Researcher: The target is a Fis family transcriptional regulator from Gammaproteobacteria: MKLSKTNQKIDNNVCKALTIACETSLHDVAGFVWLTHRANYTNFPASLVITCVFNTDEEVTVMKAQQQDEVLRASIQKQLLKIGVVVKNIKLCVRFDSEEACLHQHRGQWPERLALRVVKQKPNARRVH

The starting nanobody, numbered sequentially along its chain, is: AVQLQASGGGFVQPGGSLRLSCAASGFTFTSYTMGWFRQAPGKEREFVSAIHRFGGRAYYADSVKGRFTISRDNSKNTVYLQMNSLRAEDTATYYCAALNGYGFGSESYYQYWGQGTQVTVSS

The two are predicted to dock like this:
Amino acid sequence: MKLSKTNQKIDNNVCKALTIACETSLHDVAGFVWLTHRANYTNFPASLVITCVFNTDEEVTVMKAQQQDEVLRASIQKQLLKIGVVVKNIKLCVRFDSEEACLHQHRGQWPERLALRVVKQKPNARRVH
Amino acid sequence: AVQLQASGGGFVQPGGSLRLSCAASGFTFTSYTMGWFRQAPGKEREFVSAIHRFGGRAYYADSVKGRFTISRDNSKNTVYLQMNSLRAEDTATYYCAALNGYGFGSESYYQYWGQGTQVTVSS
Repeated sequence: MKLSKTNQKIDNNVCKALTIACETSLHDVAGFVWLTHRANYTNFPASLVITCVFNTDEEVTVMKAQQQDEVLRASIQKQLLKIGVVVKNIKLCVRFDSEEACLHQHRGQWPERLALRVVKQKPNARRVH
Repeated sequence: AVQLQASGGGFVQPGGSLRLSCAASGFTFTSYTMGWFRQAPGKEREFVSAIHRFGGRAYYADSVKGRFTISRDNSKNTVYLQMNSLRAEDTATYYCAALNGYGFGSESYYQYWGQGTQVTVSS
């Protein structure tokens, strides 16, 4: 479906913000290589998901142990705020992944892996009582 | 099915110009960063240039800065590489590629690849 003029402008601004956040994070966060976003602009910003990709699972583990995940999240949140996008819970918005995991689980096919927009990191939240 | 079809390669003398085109289908073109890579015989594939979605910021390998210009036409689902002041070392197969993301440089990040078009700069 083609985005409306309003939603296209929102998406353009998100792209500008995430370009800056990506460039900053490539310098500041060891092991970080690229990011992507998905959003449904009829449910925005609640639907916004940003996936930050590292080469290996070990790099993700080390990055979190060094609290560099907070650096990445803060950089993204800062740039989103500059364009008027207020994310209620940045920890749910920004996710971390790896090329290694994508290779193992989806044969390296990022479009296939990213199409899975399920909250699979908290499955028991939907099955508790 | 996703298709990236690169064209516009050929033979050219040093100092000459060529314009490559890459027509895309099978995905939402405006959601993708588009890039150009090249590979000379016996060498690793190397990054040439990329342009973020919606005609945003463009990036260039140091070896081509000032000589090559990347652009995109979202109404035609096409990315272009204008190559000026060509040199013998620009001889390679040129590939277009697509990344639904932000970042550039490494071929391992790009999800879709074209078949390539040959550029030969003969002295």

Modeller: All structures and binding outcomes here are computed predictions, not measurements.

Researcher: Would Tyr109Ala, in the binder's CDR3, be a gain or a loss for binding?

Modeller: A predicted gain. Tyrosine lies against Val33 and Trp34 on a target strand, while alanine touches only Trp34. The ring may cost more to accommodate than its extra contact repays. This variant becomes the parent, the design that subsequent substitutions build on and are compared with.

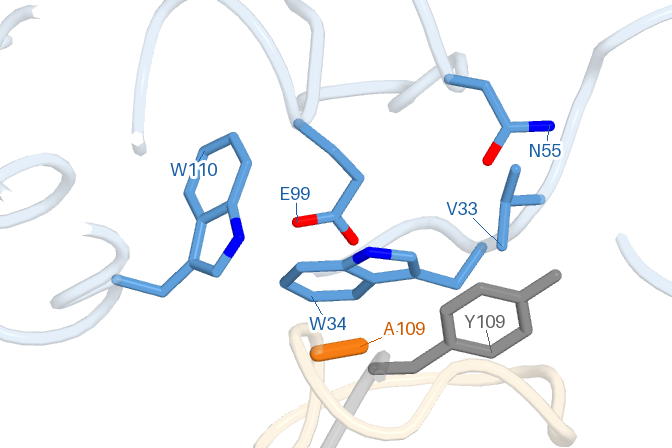
Tyr109Ala, with the old side chain gray, the new one orange, and target residues including Val33 and Trp34 blue. Dashes in these pictures mark polar contacts in a single prediction; the discussion ignores those that don't recur across predictions.

Researcher: Good or bad for binding: His52Leu, in CDR2?

Modeller: Neither, as modelled. Both side chains rest against Thr19 on a target helix, so a hydrocarbon of similar size seems able to replace the polar ring. The parent keeps His52.

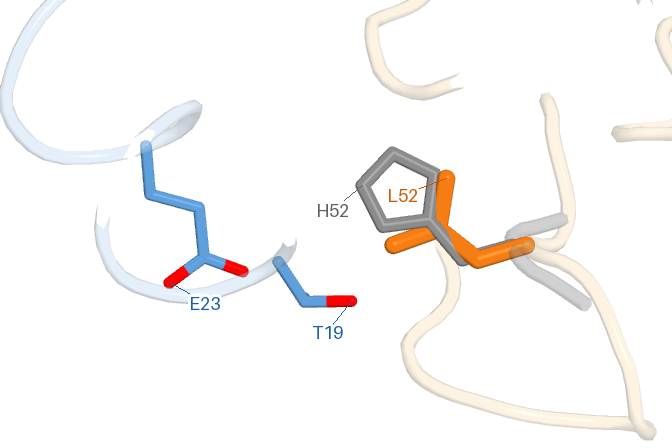
His52Leu with target Thr19 and Glu23.

Researcher: Claim: Gly101Pro, in CDR3, binds better than the parent. Agree or disagree?

Modeller: Disagree; it is predicted to bind far worse. Glycine just grazes target Trp34, Leu35 and Thr36, and the proline variant cannot be placed reliably on the target. Proline adds bulk and restricts the backbone, either of which could disturb the loop beside this strand. Gly101 stays.

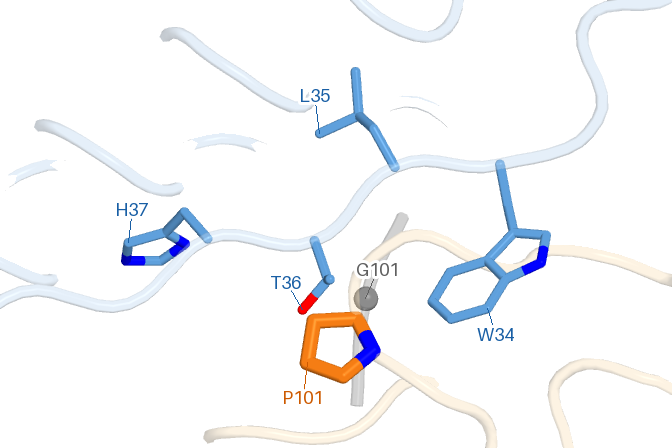
Gly101Pro laid onto the parent's pose, with target Trp34, Leu35, Thr36 and His37.

Researcher: Which direction does affinity move with Leu99Tyr, in CDR3?

Modeller: Nowhere; computed affinity stays about level. Tyrosine meets target Trp34 as leucine does, while binder Gln111 loses contact with target Trp110. An aromatic partner for Trp34 apparently offers no net advantage, and Leu99 remains.

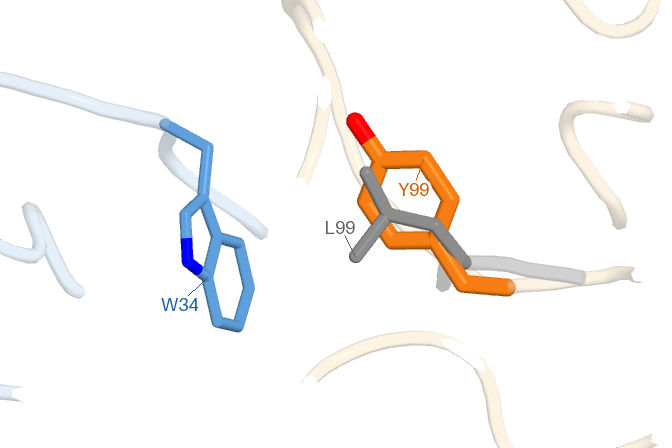
Leu99Tyr with target Trp34.

Researcher: What does Arg57Ser, in CDR2, do to affinity?

Modeller: Nothing meaningful in the prediction. Arginine lies against target Glu23 and forms a salt bridge with it, whereas serine finds no lasting partner. Binder Gln111 also leaves target Trp110. The bridge seems to add little, perhaps because pairing charges costs them favorable interactions with water. The parent is unchanged.

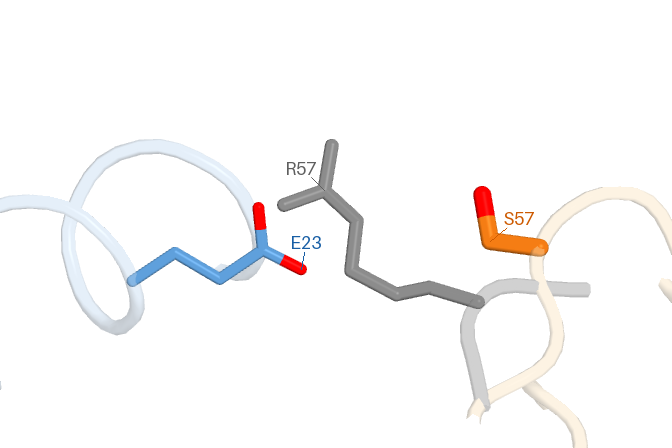
Arg57Ser with target Glu23.

Researcher: Is Arg53His, in CDR2, an upgrade or a downgrade?

Modeller: An upgrade in predicted binding. Both residues touch Cys15 on the target helix. Elsewhere, binder Tyr59 gains contact with target Leu26 and binder Ser106 hydrogen-bonds to target Glu99, though binder Gln111 loses target Trp110. The compact ring may let the binder settle better than long, charged arginine does. His53 joins Ala109 in the parent.

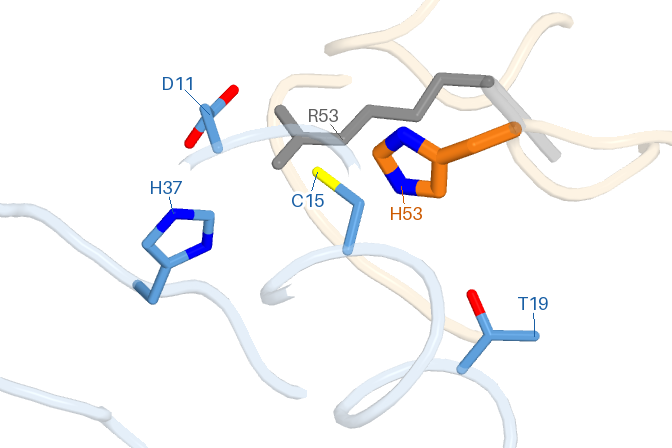
Arg53His with target Asp11, Cys15, Thr19 and His37.

Researcher: On this new parent, would Gly101Pro be a gain or a loss?

Modeller: A large predicted loss. Glycine now skims target Leu35 and Thr36, and proline again leaves no dependable bound structure. The change in CDR2 does not make it acceptable in CDR3, so it is dropped.

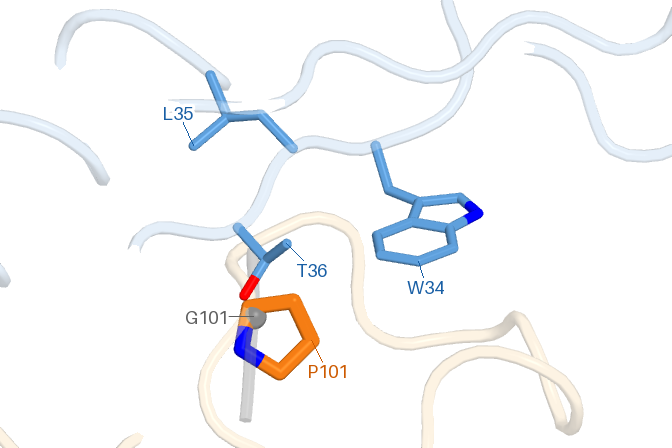
Gly101Pro with target Trp34, Leu35 and Thr36.

Researcher: Good or bad for binding: Gly101Lys?

Modeller: Very bad, as computed. Glycine's light touch on target Leu35 and Thr36 gives way to an uncertain placement of the binder. Lysine lacks proline's backbone ring, so that ring alone cannot explain this position's sensitivity. The parent retains glycine.

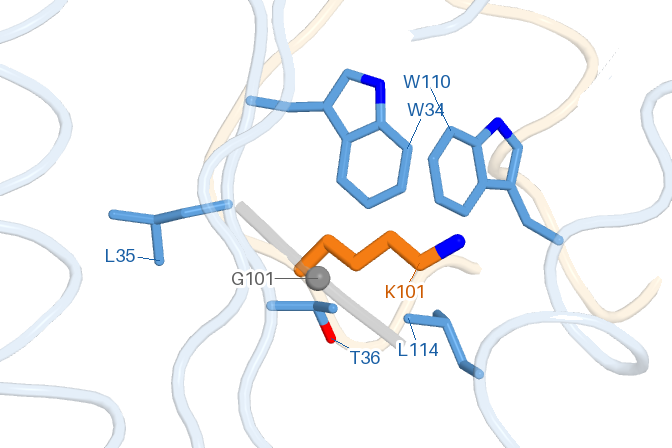
Gly101Lys with target Trp34, Leu35, Thr36, Trp110 and Leu114.

Researcher: Claim: Gly101Leu improves on the parent. Agree or disagree?

Modeller: Disagree; modelled binding is far worse. There is no trustworthy arrangement to compare with glycine's approach to target Leu35 and Thr36. Since cyclic, charged and hydrophobic replacements all fail, I infer that the loop needs glycine's small size or unusual backbone freedom. Leucine is discarded too.

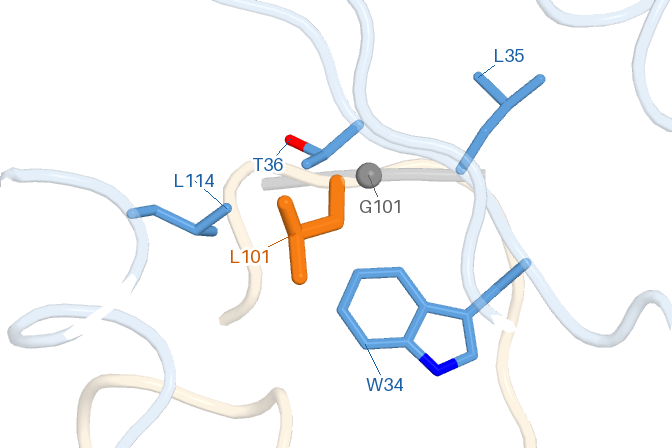
Gly101Leu with target Trp34, Leu35, Thr36 and Leu114.

Researcher: Which way does affinity move in the round with Arg57Tyr?

Modeller: It is expected to stay put. In this parent, Arg57 touches target Glu23 and makes a backbone hydrogen bond with it. Tyrosine loses that bond but touches both Thr19 and Glu23 on the target, while binder Tyr59 gains a hydrogen bond to Glu23. With serine also tolerated, this position looks permissive. Arg57 stays.

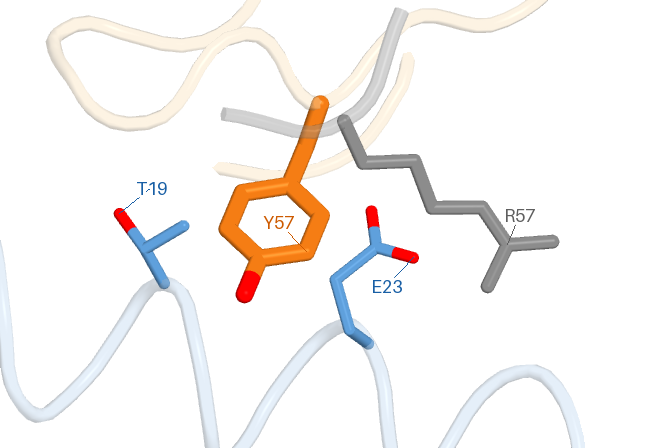
Arg57Tyr with target Thr19 and Glu23.

Researcher: What does Thr28Pro, in CDR1, do to affinity?

Modeller: Lowers it, in the prediction. Threonine brushes target Gln8, proline has no consistent contact, and binder Tyr59 loses target Leu26. Proline may reshape CDR1 and shift how the binder sits along the helix. It is not carried forward.

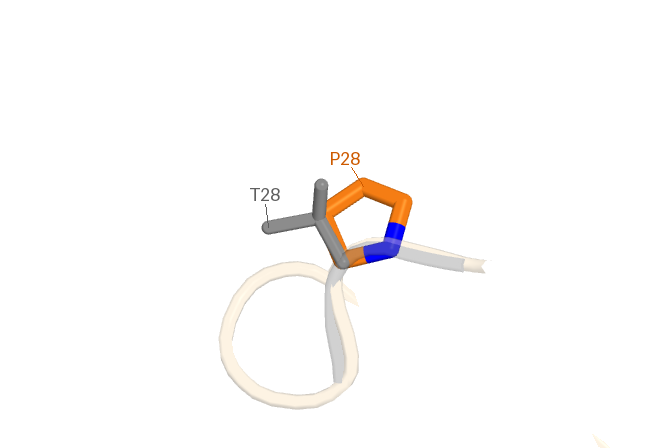
Thr28Pro, with the parent laid onto the new pose and no target residue near enough to draw.

Researcher: Is Phe54Trp, in CDR2, an upgrade or a downgrade?

Modeller: A predicted downgrade. Phenylalanine rests against target Asn12 and Lys16, while tryptophan meets Cys15 and Lys16. Binder Tyr59 trades target Leu26 for contact and a hydrogen bond with target Glu23. The larger ring may seat CDR2 less well on the helix, despite that added bond. Phe54 remains.

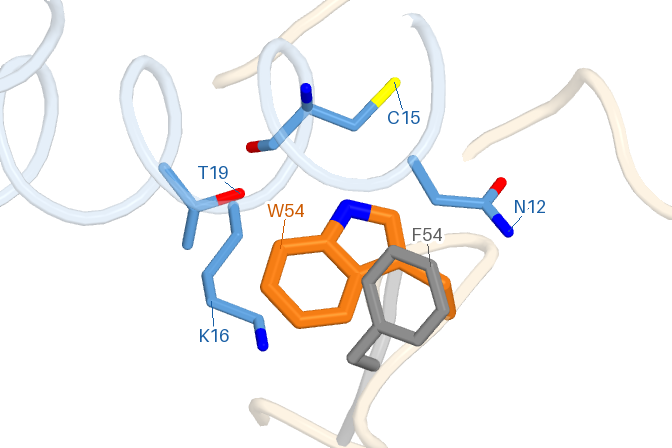
Phe54Trp with target Asn12, Cys15, Lys16 and Thr19.

Researcher: Would Phe104Ile, in CDR3, be a gain or a loss?

Modeller: A gain in computed binding. Both residues make only glancing contact with target Val33 and Trp34, and binder Leu99 actually loses its contact with Trp34, so the contacts don't explain the result. A smaller, branched hydrophobic residue might suit the loop's shape. Ile104 enters the parent alongside His53 and Ala109.

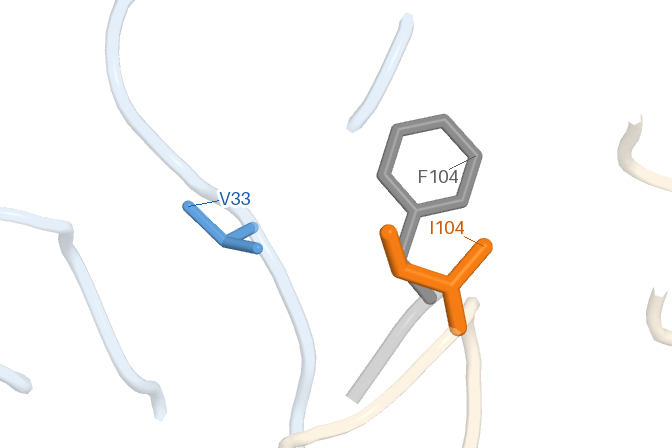
Phe104Ile with target Val33.

Researcher: Good or bad for binding: Gly105Thr, next along CDR3?

Modeller: Bad, by a wide predicted margin. Glycine grazes target Trp34 and Glu99, but threonine holds no persistent contact. Binder Leu99 and Gln111 pick up target Trp34 and Pro111, respectively. However, binder Thr30 loses its hydrogen bond to target Asn12, and binder His52 loses its contact with target Thr19 and hydrogen bond to target Glu23. A branched residue here may bend CDR3 and tilt the other loops away from the helix. Gly105 stays.

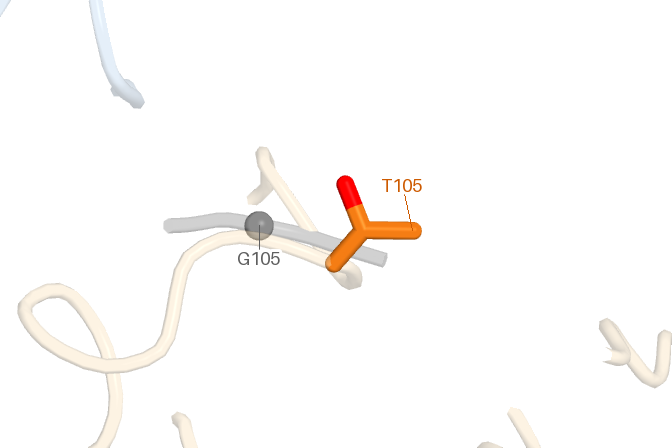
Gly105Thr, with the parent laid onto the new pose and no target residue near enough to draw.

Researcher: Claim: Tyr102Leu, in CDR3, makes a better binder than the parent. Agree or disagree?

Modeller: Disagree; it is expected to bind worse. Tyrosine spans the target's helix, at Cys15, Leu18, Thr19 and Cys22, and its strand, at Leu35, Thr36 and His37. Leucine preserves the backbone-to-backbone hydrogen bond with Leu35 but loses Cys15, Thr36 and His37, including a hydrogen bond to that histidine.

Elsewhere, binder Leu99 regains target Trp34, and binder Ile104 and Ser106 add backbone hydrogen bonds with target Val33 and Glu99, respectively. These apparently cannot replace the ring's reach and polar tip, so Tyr102 is kept.

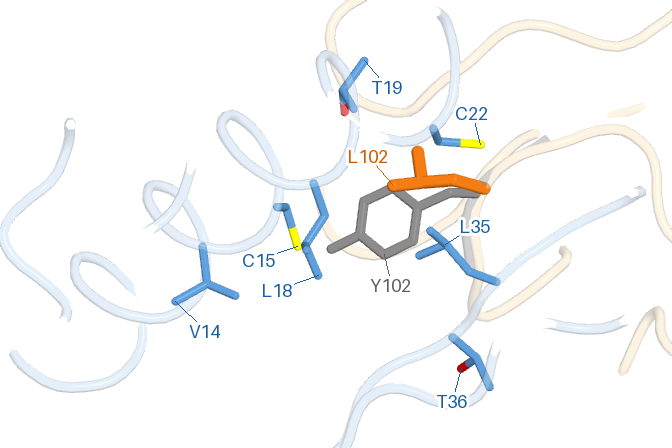
Tyr102Leu with target Val14, Cys15, Leu18, Thr19, Cys22, Leu35 and Thr36.

Researcher: Which direction does affinity move with Thr30Ser, in CDR1?

Modeller: Sharply downward, as modelled. Threonine hydrogen-bonds to target Asn12, while serine makes no stable contact despite retaining a hydroxyl. Target Glu23 also loses its packing against binder His52 and its backbone hydrogen bond with binder Arg57. Threonine's extra methyl group may orient the hydroxyl or steady the loop. The parent keeps Thr30.

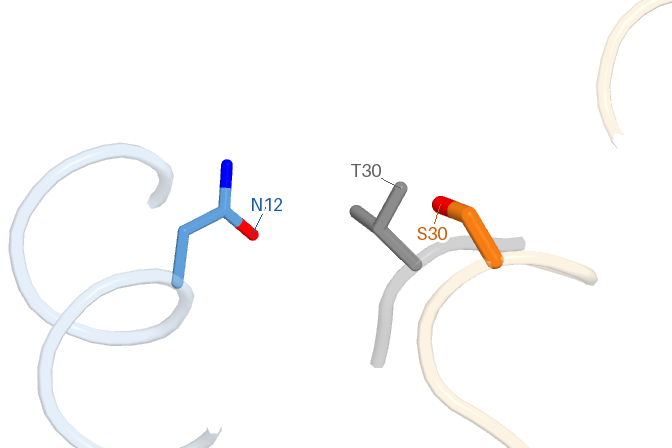
Thr30Ser with target Asn12.

Researcher: Which design comes out best overall?

Modeller: The one carrying Arg53His, Phe104Ile and Tyr109Ala. It is predicted to bind far better than the starting nanobody, and its interface is modelled with confidence: AVQLQASGGGFVQPGGSLRLSCAASGFTFTSYTMGWFRQAPGKEREFVSAIHHFGGRAYYADSVKGRFTISRDNSKNTVYLQMNSLRAEDTATYYCAALNGYGIGSESAYQYWGQGTQVTVSS

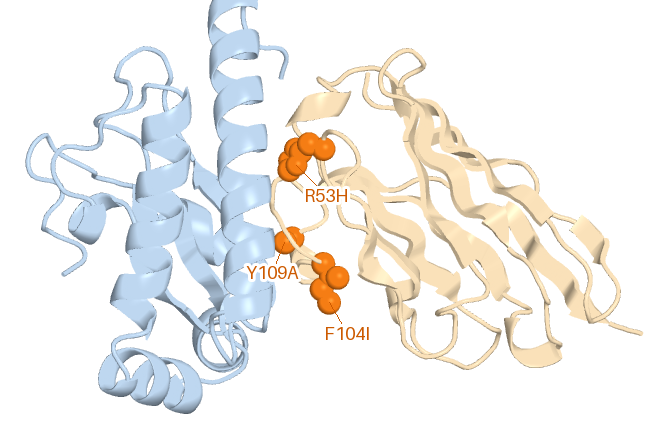
The final complex, with the target pale blue, the binder pale orange, and the Arg53His, Phe104Ile and Tyr109Ala side chains as orange spheres.

Researcher: What does this target want from a binder?

Modeller: The predictions favor holding its helix and neighboring strand together. Binder Tyr102 bridges them, with an aromatic ring against the largely nonpolar patch and hydrogen bonds to target Leu35 and His37. Along the helix, they favor binder Thr30 bonding to target Asn12, a compact His53 against target Cys15, and Phe54 against target Asn12 and Lys16.

In CDR3, they favor glycine at binder positions 101 and 105, isoleucine over phenylalanine at 104, and alanine over tyrosine at 109, beside target Trp34. Binder positions 52, 57 and 99 tolerate the replacements tried without benefiting.

They argue against replacing either glycine, putting proline at 28, enlarging Phe54 to tryptophan, or trimming Tyr102 to leucine or Thr30 to serine. Sparse contact does not mean a residue is free to change: most of the large predicted losses come at glycines that scarcely reach the target.